# Covering a Helical Groove: A Minibinder on a Bacterial Cyclic Nucleotide-Binding Domain

The surface covered here is mostly greasy and mostly helical. Two target helices supply leucines, methionines, valines and a phenylalanine, with arginines set among them, and a strand edge and a tryptophan-bearing loop border the patch. The target is a cyclic nucleotide-binding domain-containing protein from Bacteria, and the binder is a 90-residue minibinder.

Structures and outcomes here are computed, not measured: each verdict reflects how a structure prediction model scores that variant's interface.

Target sequence: MQTVARYLPDHPFLAGLDPAATELLAGCAVAVHRRADEFLFREGAPASHFYLLRHGRVAIESRTPGGAIVLDTVEDGEVTGWSWVVPPYRWTFDGRAITDVTAVALDAACLRAHCQDDPRLGHDLMTRFVRLMNQRLQSARVRLIDMYGGGRHG

Starting binder sequence: SPINKQILLFFDTIDFLAGLLVNGGYDRETIIKIIRKALPFLTENISDDALERQIDMVDYYLEYTDNPEVRELFQEMKKKLEDFREKRKQ

Modelled complex:
């Protein structure tokens, strides 16, 4: 019980968050463990949690007829599972543990309620998500430019 | 398959940001700027299936927003995606 509340202030995603806000988030939190090859979440299922990874690696995968494509990996101190923030509140990918994983799972309904009740907390968290999404978008743009930019010498 | 990876990550990111525009009271101008920077790459690198899913996503968010600036962005985005779809038929 106490270990989740003590860990949350140390997670990099929450760096700089007011201690009172971190305590509110701890009220939404449970510890989770997954063995390698177990799933944290499955595409299409209700997005009911936000995951803060403590240890291990998680593959973000899209299912195809030919098998799963690994799109990205989530490492120690990173986060995944932000589909709870916006409708339709369903996972767009699978989250599969590559190694044994320990994480904190924050209940999505609890998070939404706190963000609604405390607009400063809501704004702070959404700013963190916007920064993260901008970083992901920039990485994808660079990859796409590289694929087209090399065509001159074919 | 490397292209599929980047396209799927691109869509996931755009979908999330679009949802924030529709549902959030956050800095709308900043998010609109981020999405506008991304628009040229949506139309250039989309598979046929991803293109249709992107158009469906835009239509979904247009149903749920009254904000004129956000609607203008999504209408512009939809036009770009539809123009790309028409070019593929040629």
């Amino acid at each position: 019980m106490q270990t989740v509340a003590r860990y949350l202030p140390d997670h990099p995603f929450l760096a700089g968050l007011d201690p009172a806000a971190t305590e509110l988030l701890a009220g939404c939190a449970v510890a989770v463990h997954r063995r390698a090859d177990e799933f944290l979440f499955r595409e299409g299922a209700p997005a009911s949690h936000f995951y803060l990874l403590r240890h291990g690696r998680v593959a973000i995968e899209s299912r195809t007829p030919g098998g799963a494509i690994v799109l990205d990996t989530v490492e120690d101190g990173e986060v995944t599972g932000w589909s709870w923030v916006v409708p339709p509140y369903r996972w767009t990918f699978d989250g599969r543990a590559i190694t044994d994983v320990t994480a904190v799972a924050l209940d999505a309904a609890c998070l939404r309620a706190h963000c609604q009740d405390d607009p400063r907390l809501g704004h702070d968290l959404m700013t963190r998500f916007v920064r993260l999404m901008n970083q992901r978008l920039q990485s994808a743009r660079v990859r796409l430019i590289d694929m087209y930019g090399g065509g001159r010498h074919g | 398959s490397p292209i599929n990876k980047q396209i799927l990550l691109f869509f996931d990111t755009i979908d999330f940001l679009a949802g924030l525009l529709v549902n959030g009271g956050y800095d709308r101008e900043t998010i609109i700027k981020i999405i506008r920077k991304a628009l040229p790459f949506l139309t250039e690198n989309i598979s046929d299936d991803a293109l249709e899913r992107q158009i469906d996503m835009v239509d979904y968010y247009l149903e749920y927003t009254d904000n004129p600036e956000v609607r203008e962005l999504f209408q512009e985005m939809k036009k770009k995606l539809e123009d790309f779809r028409e070019k593929r038929k040629q």

In the starting model, binder helix 1 does most of the work. Its F10 and F16 lie against target residues such as L137 and M133, while its D12 forms a salt bridge with target R136. Binder helix 2 and the loops on either side of it add contacts at the rim. This design is the first baseline.

## Helix 1 and the loop that follows it

Problem: Binder L20, late in helix 1, packs on target V86. The edit L20F puts an aromatic ring there. Does the larger side chain suit this spot?

Solution: The mutant is disfavored by the calculation, so L20 stays. F20 reaches V85, M126 and V130 instead of V86. Those contacts alone don't explain the loss; the ring may simply be too bulky here.

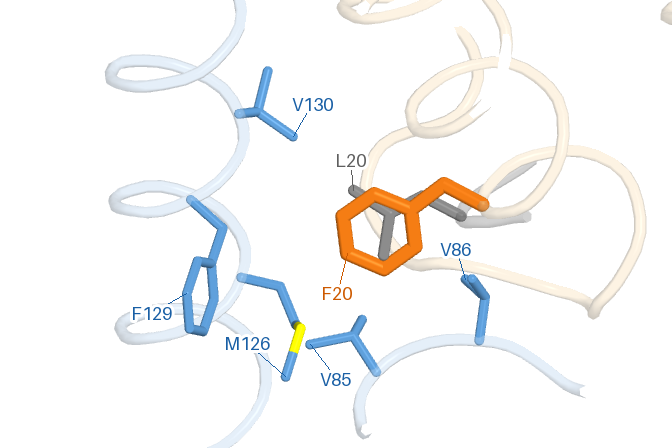
Close-up of L20F, with the old side chain in gray, the new one in orange and target residues including V85, V86, M126 and V130 in blue. These views use one predicted model apiece and draw its polar contacts as dashes; some don't hold up in repeat predictions, and the text doesn't count them.

Problem: Binder T13, midway along helix 1, touches target M133 and L137. The edit T13A trims it to a methyl group. What happens when the side chain shrinks?

Solution: The calculation favors this mutant, and A13 joins the baseline. A13 keeps L137 but gives up M133, and binder F10 loses L144. Since contacts are lost, not gained, the likely benefit is a better fit for a small, nonpolar residue.

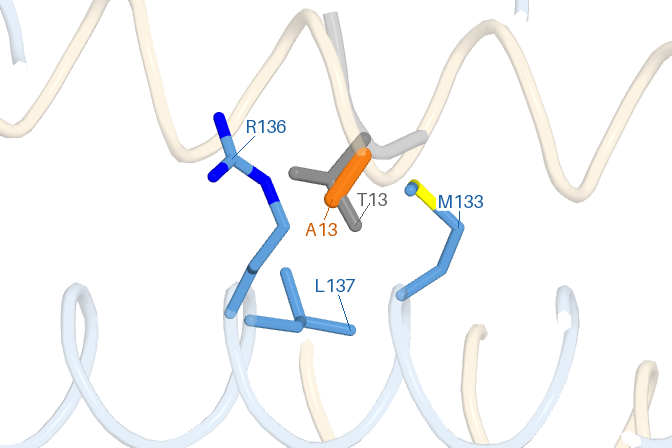
Close-up of T13A, with target residues M133, R136 and L137.

Problem: Binder Y26 sits in the loop after helix 1, against target G122, H123 and M126. The edit Y26W swaps one aromatic residue for a larger one. Does the exchange matter?

Solution: It is neither favored nor disfavored by the calculation, and Y26 is kept. W26 still packs on H123 and M126, while F10 regains L144. Either aromatic ring probably serves at this position.

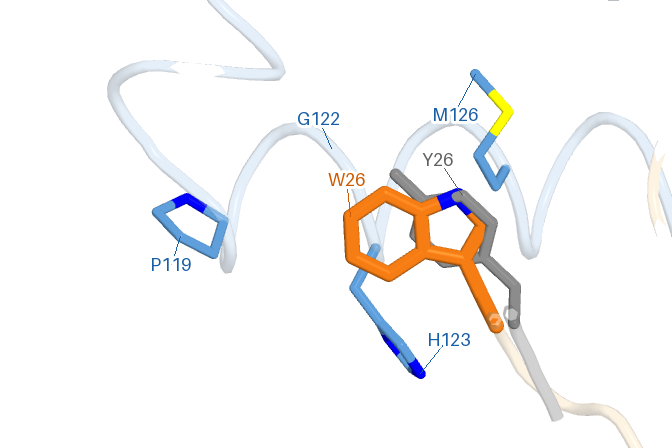
Close-up of Y26W, with target residues P119, G122, H123 and M126.

## Helix 3 and the middle of helix 1

Problem: Binder Y61, on helix 3, only grazes target P87. The edit Y61E replaces its ring with a negative charge. Can a residue so far out on the edge affect the interface?

Solution: Strongly disfavored by the calculation, this mutant is dropped. The model no longer places the binder with confidence, so new contacts can't be read. The slight contact with P87 doesn't account for so large a loss; the ring may matter within the binder itself.

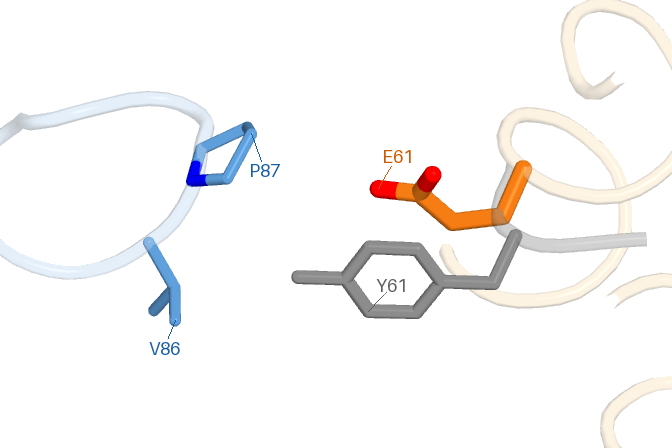
Close-up of Y61E, laid onto the earlier design's pose, with target residues V86 and P87.

Problem: Binder A13 now packs on target L137. The edit A13L extends the methyl to a full leucine. Is there room for more grease?

Solution: The calculation strongly disfavors the mutant, and A13 remains. No reliable docked arrangement emerges to show where L13 would go. Along with the T13A result, this suggests a tight spot where added bulk is costly.

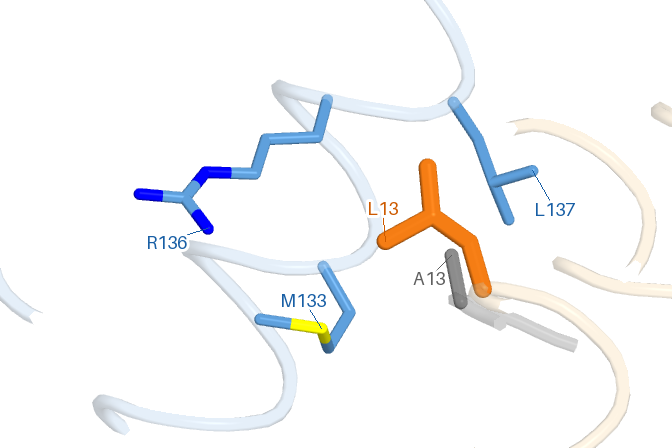
Close-up of A13L, with target residues M133, R136 and L137.

Problem: Binder F16, on helix 1, packs on target W82, V85, F129 and M133. The edit F16E puts a carboxylate in place of the ring. How does this pocket take a charge?

Solution: Such a swap is strongly disfavored by the calculation, and the baseline keeps F16. The predicted complex loses its definition, leaving no contacts to compare. A negative charge among hydrophobic side chains, with no partner evident, is the likely trouble.

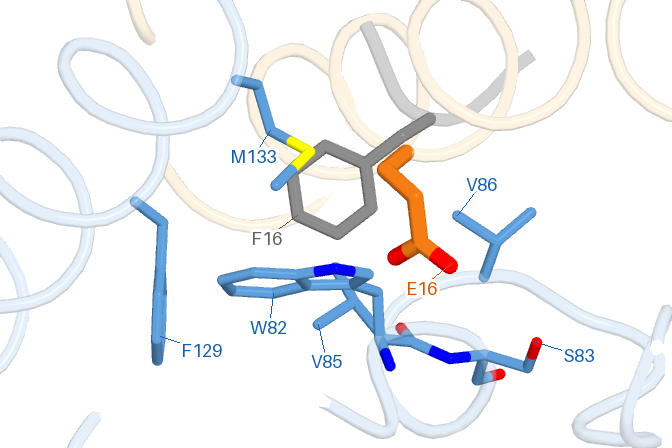
Close-up of F16E, with target residues W82, S83, V85, V86, F129 and M133.

Problem: Binder G19, on helix 1, lies near target V86 with hardly any contact. The edit G19P adds a rigid ring. Is the extra surface worth having?

Solution: This mutant, too, is strongly disfavored by the calculation and isn't carried forward. P19 does pack on V85 and V86, but the whole pose shifts: binder I3 loses M147, and the side chain of N4 gains an H-bond to the backbone of V70. Proline fits poorly inside a helix, which probably outweighs the added contact.

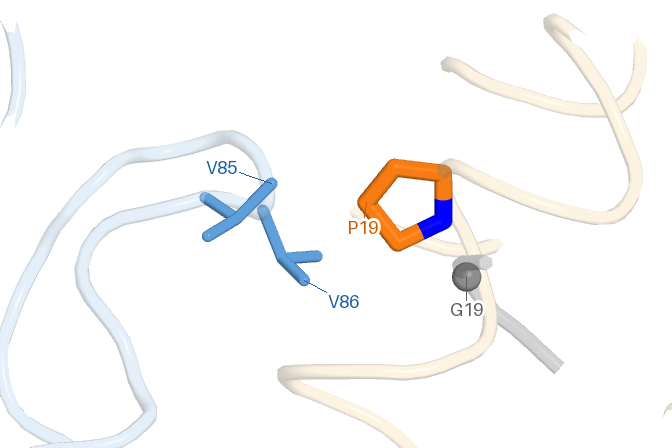
Close-up of G19P, with target residues V85 and V86.

## Helix 3, helix 2 and the second loop

Problem: Binder Y60, on helix 3, makes only marginal contact with target P87. The edit Y60E trades the ring for a charged side chain. Does the interface notice?

Solution: The calculation neither favors nor disfavors it, so Y60 stays. E60 holds no steady contact with the target. With so little contact to lose, a neutral result is unsurprising.

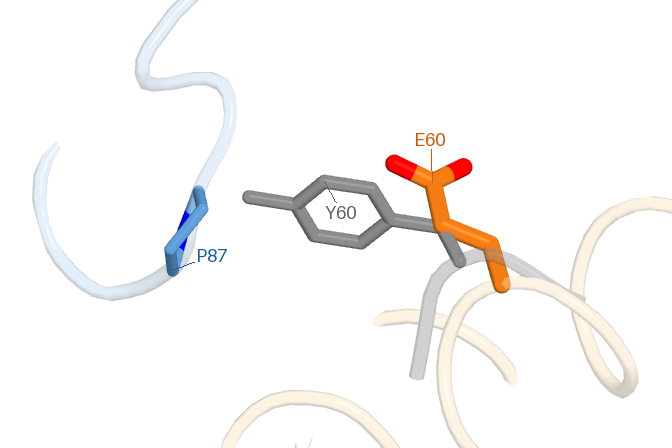
Close-up of Y60E, with target residue P87.

Problem: Binder I34, on helix 2, packs on target N134. The edit I34F brings in a larger, aromatic side chain. Does wider reach help?

Solution: No, the mutant is disfavored by the calculation, and I34 is retained. F34 touches V130 as well as N134, and binder I7 and F10 both gain L144. The contacts point the other way from the outcome; crowding by the larger ring is possible but not shown.

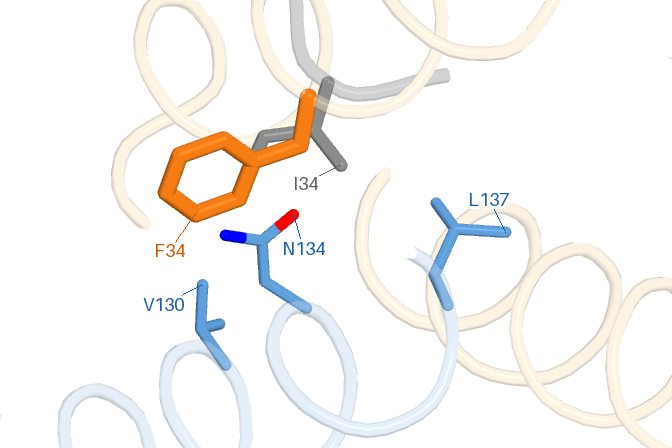
Close-up of I34F, with target residues V130, N134 and L137.

Problem: Binder F41, in the loop after helix 2, packs on target R141 and I145. The edit F41L keeps the grease but removes the ring. Is aromaticity needed here?

Solution: Apparently not: the change is neither favored nor disfavored by the calculation, and F41 stays. L41 keeps both contacts, though binder A38 loses L137. A hydrophobic side chain of either shape seems to be enough.

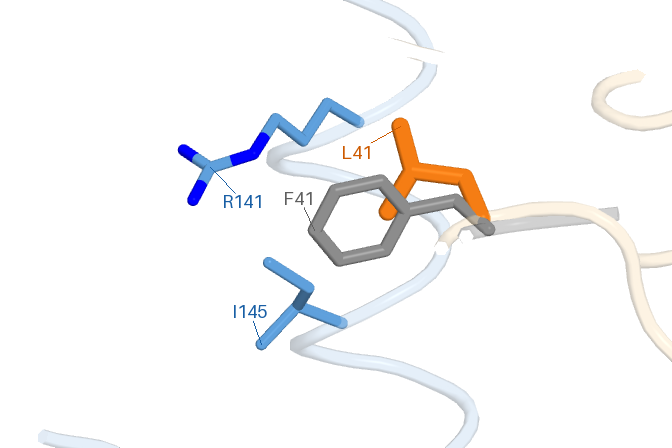
Close-up of F41L, with target residues R141 and I145.

Problem: Binder Y60 returns with a subtler edit, Y60F, which removes only the hydroxyl. The starting contact is the same faint touch on target P87. Can one polar group count?

Solution: The mutant is disfavored by the calculation and set aside. F60 has no steady target contact, but neither did E60, so contacts don't explain the difference. One inference that fits both is that this edge position prefers some polarity.

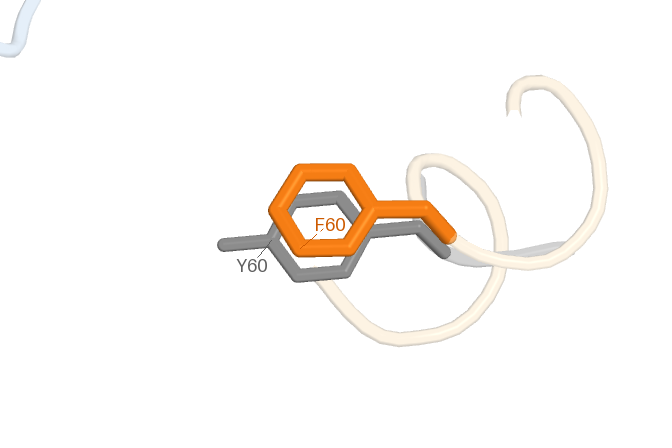
Close-up of Y60F, with the old binder laid onto the new pose and no target residue close enough to be drawn.

## The ends of helix 1 and its neighboring loop

Problem: Binder N23, near the end of helix 1, packs on target P87. The edit N23Y replaces a small polar side chain with a large aromatic one. How does the proline receive it?

Solution: Favored by the calculation, Y23 enters the baseline alongside A13. It packs on P87, just as N23 did. The likely gain is a broader nonpolar face against the proline.

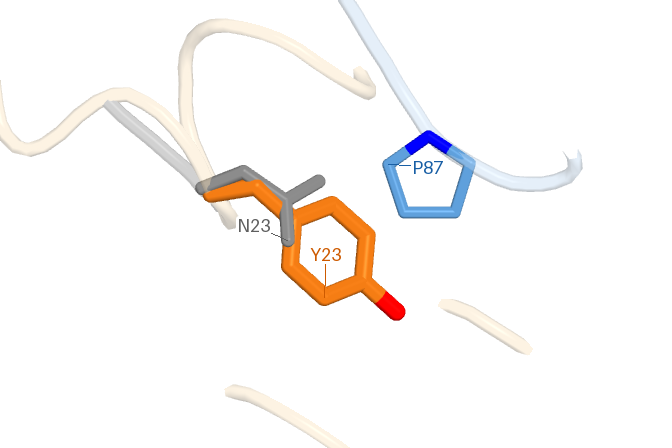
Close-up of N23Y, with target residue P87.

Problem: Binder I3, at the start of helix 1, packs on target M147. The edit I3L only moves a branch in the side chain. Does the shape matter?

Solution: The calculation neither favors nor disfavors the mutant, and I3 is kept. L3 packs on M147 as before. The two side chains are alike in size and greasiness, which probably explains the tie.

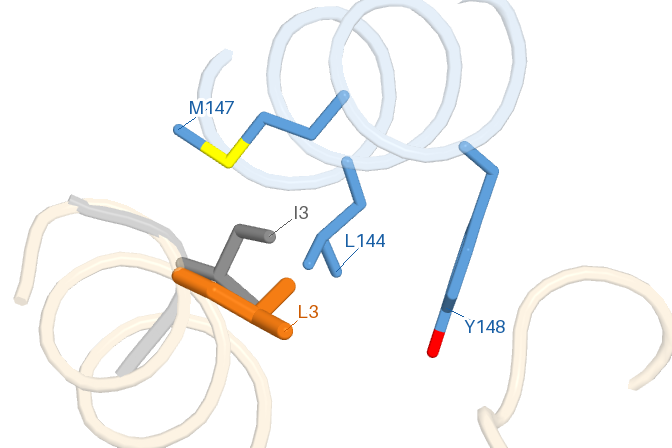
Close-up of I3L, with target residues L144, M147 and Y148.

Problem: Binder Y26 now packs on target H123, M126, T127 and V130, and H-bonds to T127. The edit Y26M offers a flexible, nonpolar chain instead. Can it stand in?

Solution: It is disfavored by the calculation, so Y26 stays. M26 keeps H123 and M126 but loses T127 and V130, along with the H-bonding. Losing both the ring and the polar group is the probable cost.

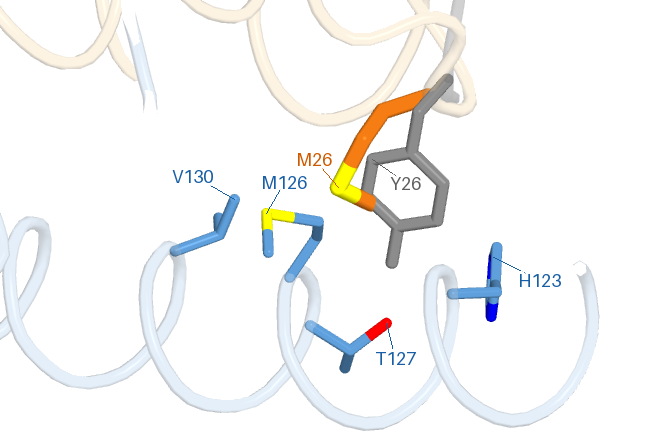
Close-up of Y26M, with target residues H123, M126, T127 and V130.

Problem: Binder L8, on helix 1, packs on target L71 at the strand edge. The edit L8Y adds a ring and a hydroxyl. What can they find there?

Solution: The mutant is favored by the calculation and becomes the new baseline. Y8 packs on I60, L71, D72 and F93 and H-bonds to R136. Nearby, K5 gains a salt bridge with D72, while Q6 trades M147 for A140. A side chain both aromatic and polar plausibly suits this mixed patch.

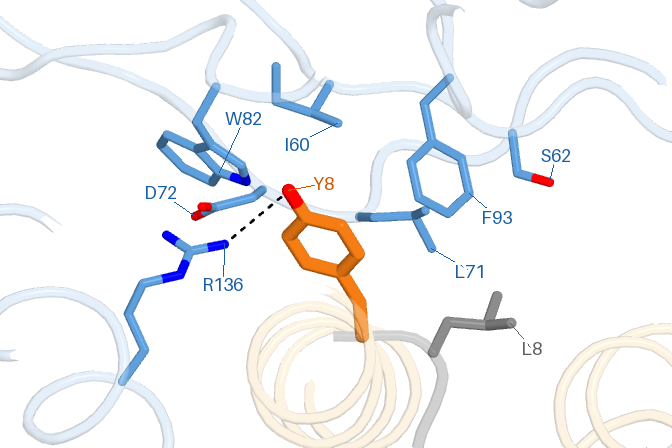
Close-up of L8Y, with target residues I60, S62, L71, D72, W82, F93 and R136.

## The finished interface

The overall best design is the last baseline, T13A/N23Y/L8Y, which the calculation strongly favors over the starting design.

Final binder sequence: SPINKQIYLFFDAIDFLAGLLVYGGYDRETIIKIIRKALPFLTENISDDALERQIDMVDYYLEYTDNPEVRELFQEMKKKLEDFREKRKQ

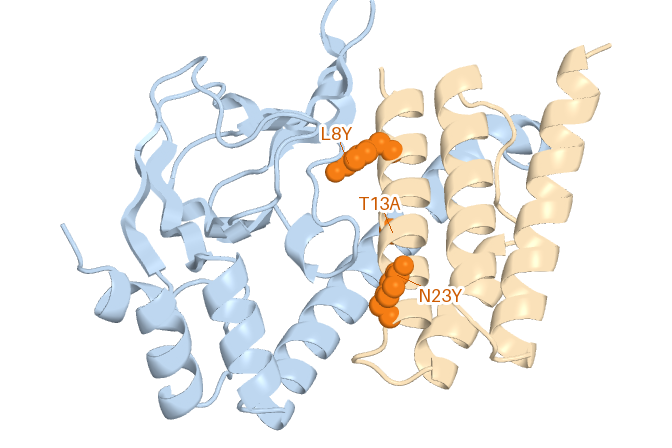
The whole final complex, with the target in pale blue, the binder in pale orange and the side chains that differ from the start as orange spheres.

What this target wants, as far as the predictions go, is a greasy helix with a few well-placed polar groups. Binder helix 1 carries the interface. Position 16 favors phenylalanine over a charge among W82, V85, F129 and M133, and position 13 favors a very small residue beside L137. Position 8 favors tyrosine, which meets both the hydrophobic strand edge and R136, and position 23 favors an aromatic ring on P87.

In the loop, position 26 favors an aromatic side chain: tyrosine and tryptophan come out level, methionine worse. Positions 3 and 41 accept the hydrophobic swaps tried. The predictions advise against proline at 19, glutamate at 61, and phenylalanine at 20 or 34, even where it adds contacts. Position 60 tolerates glutamate but not phenylalanine, for reasons the contacts leave open.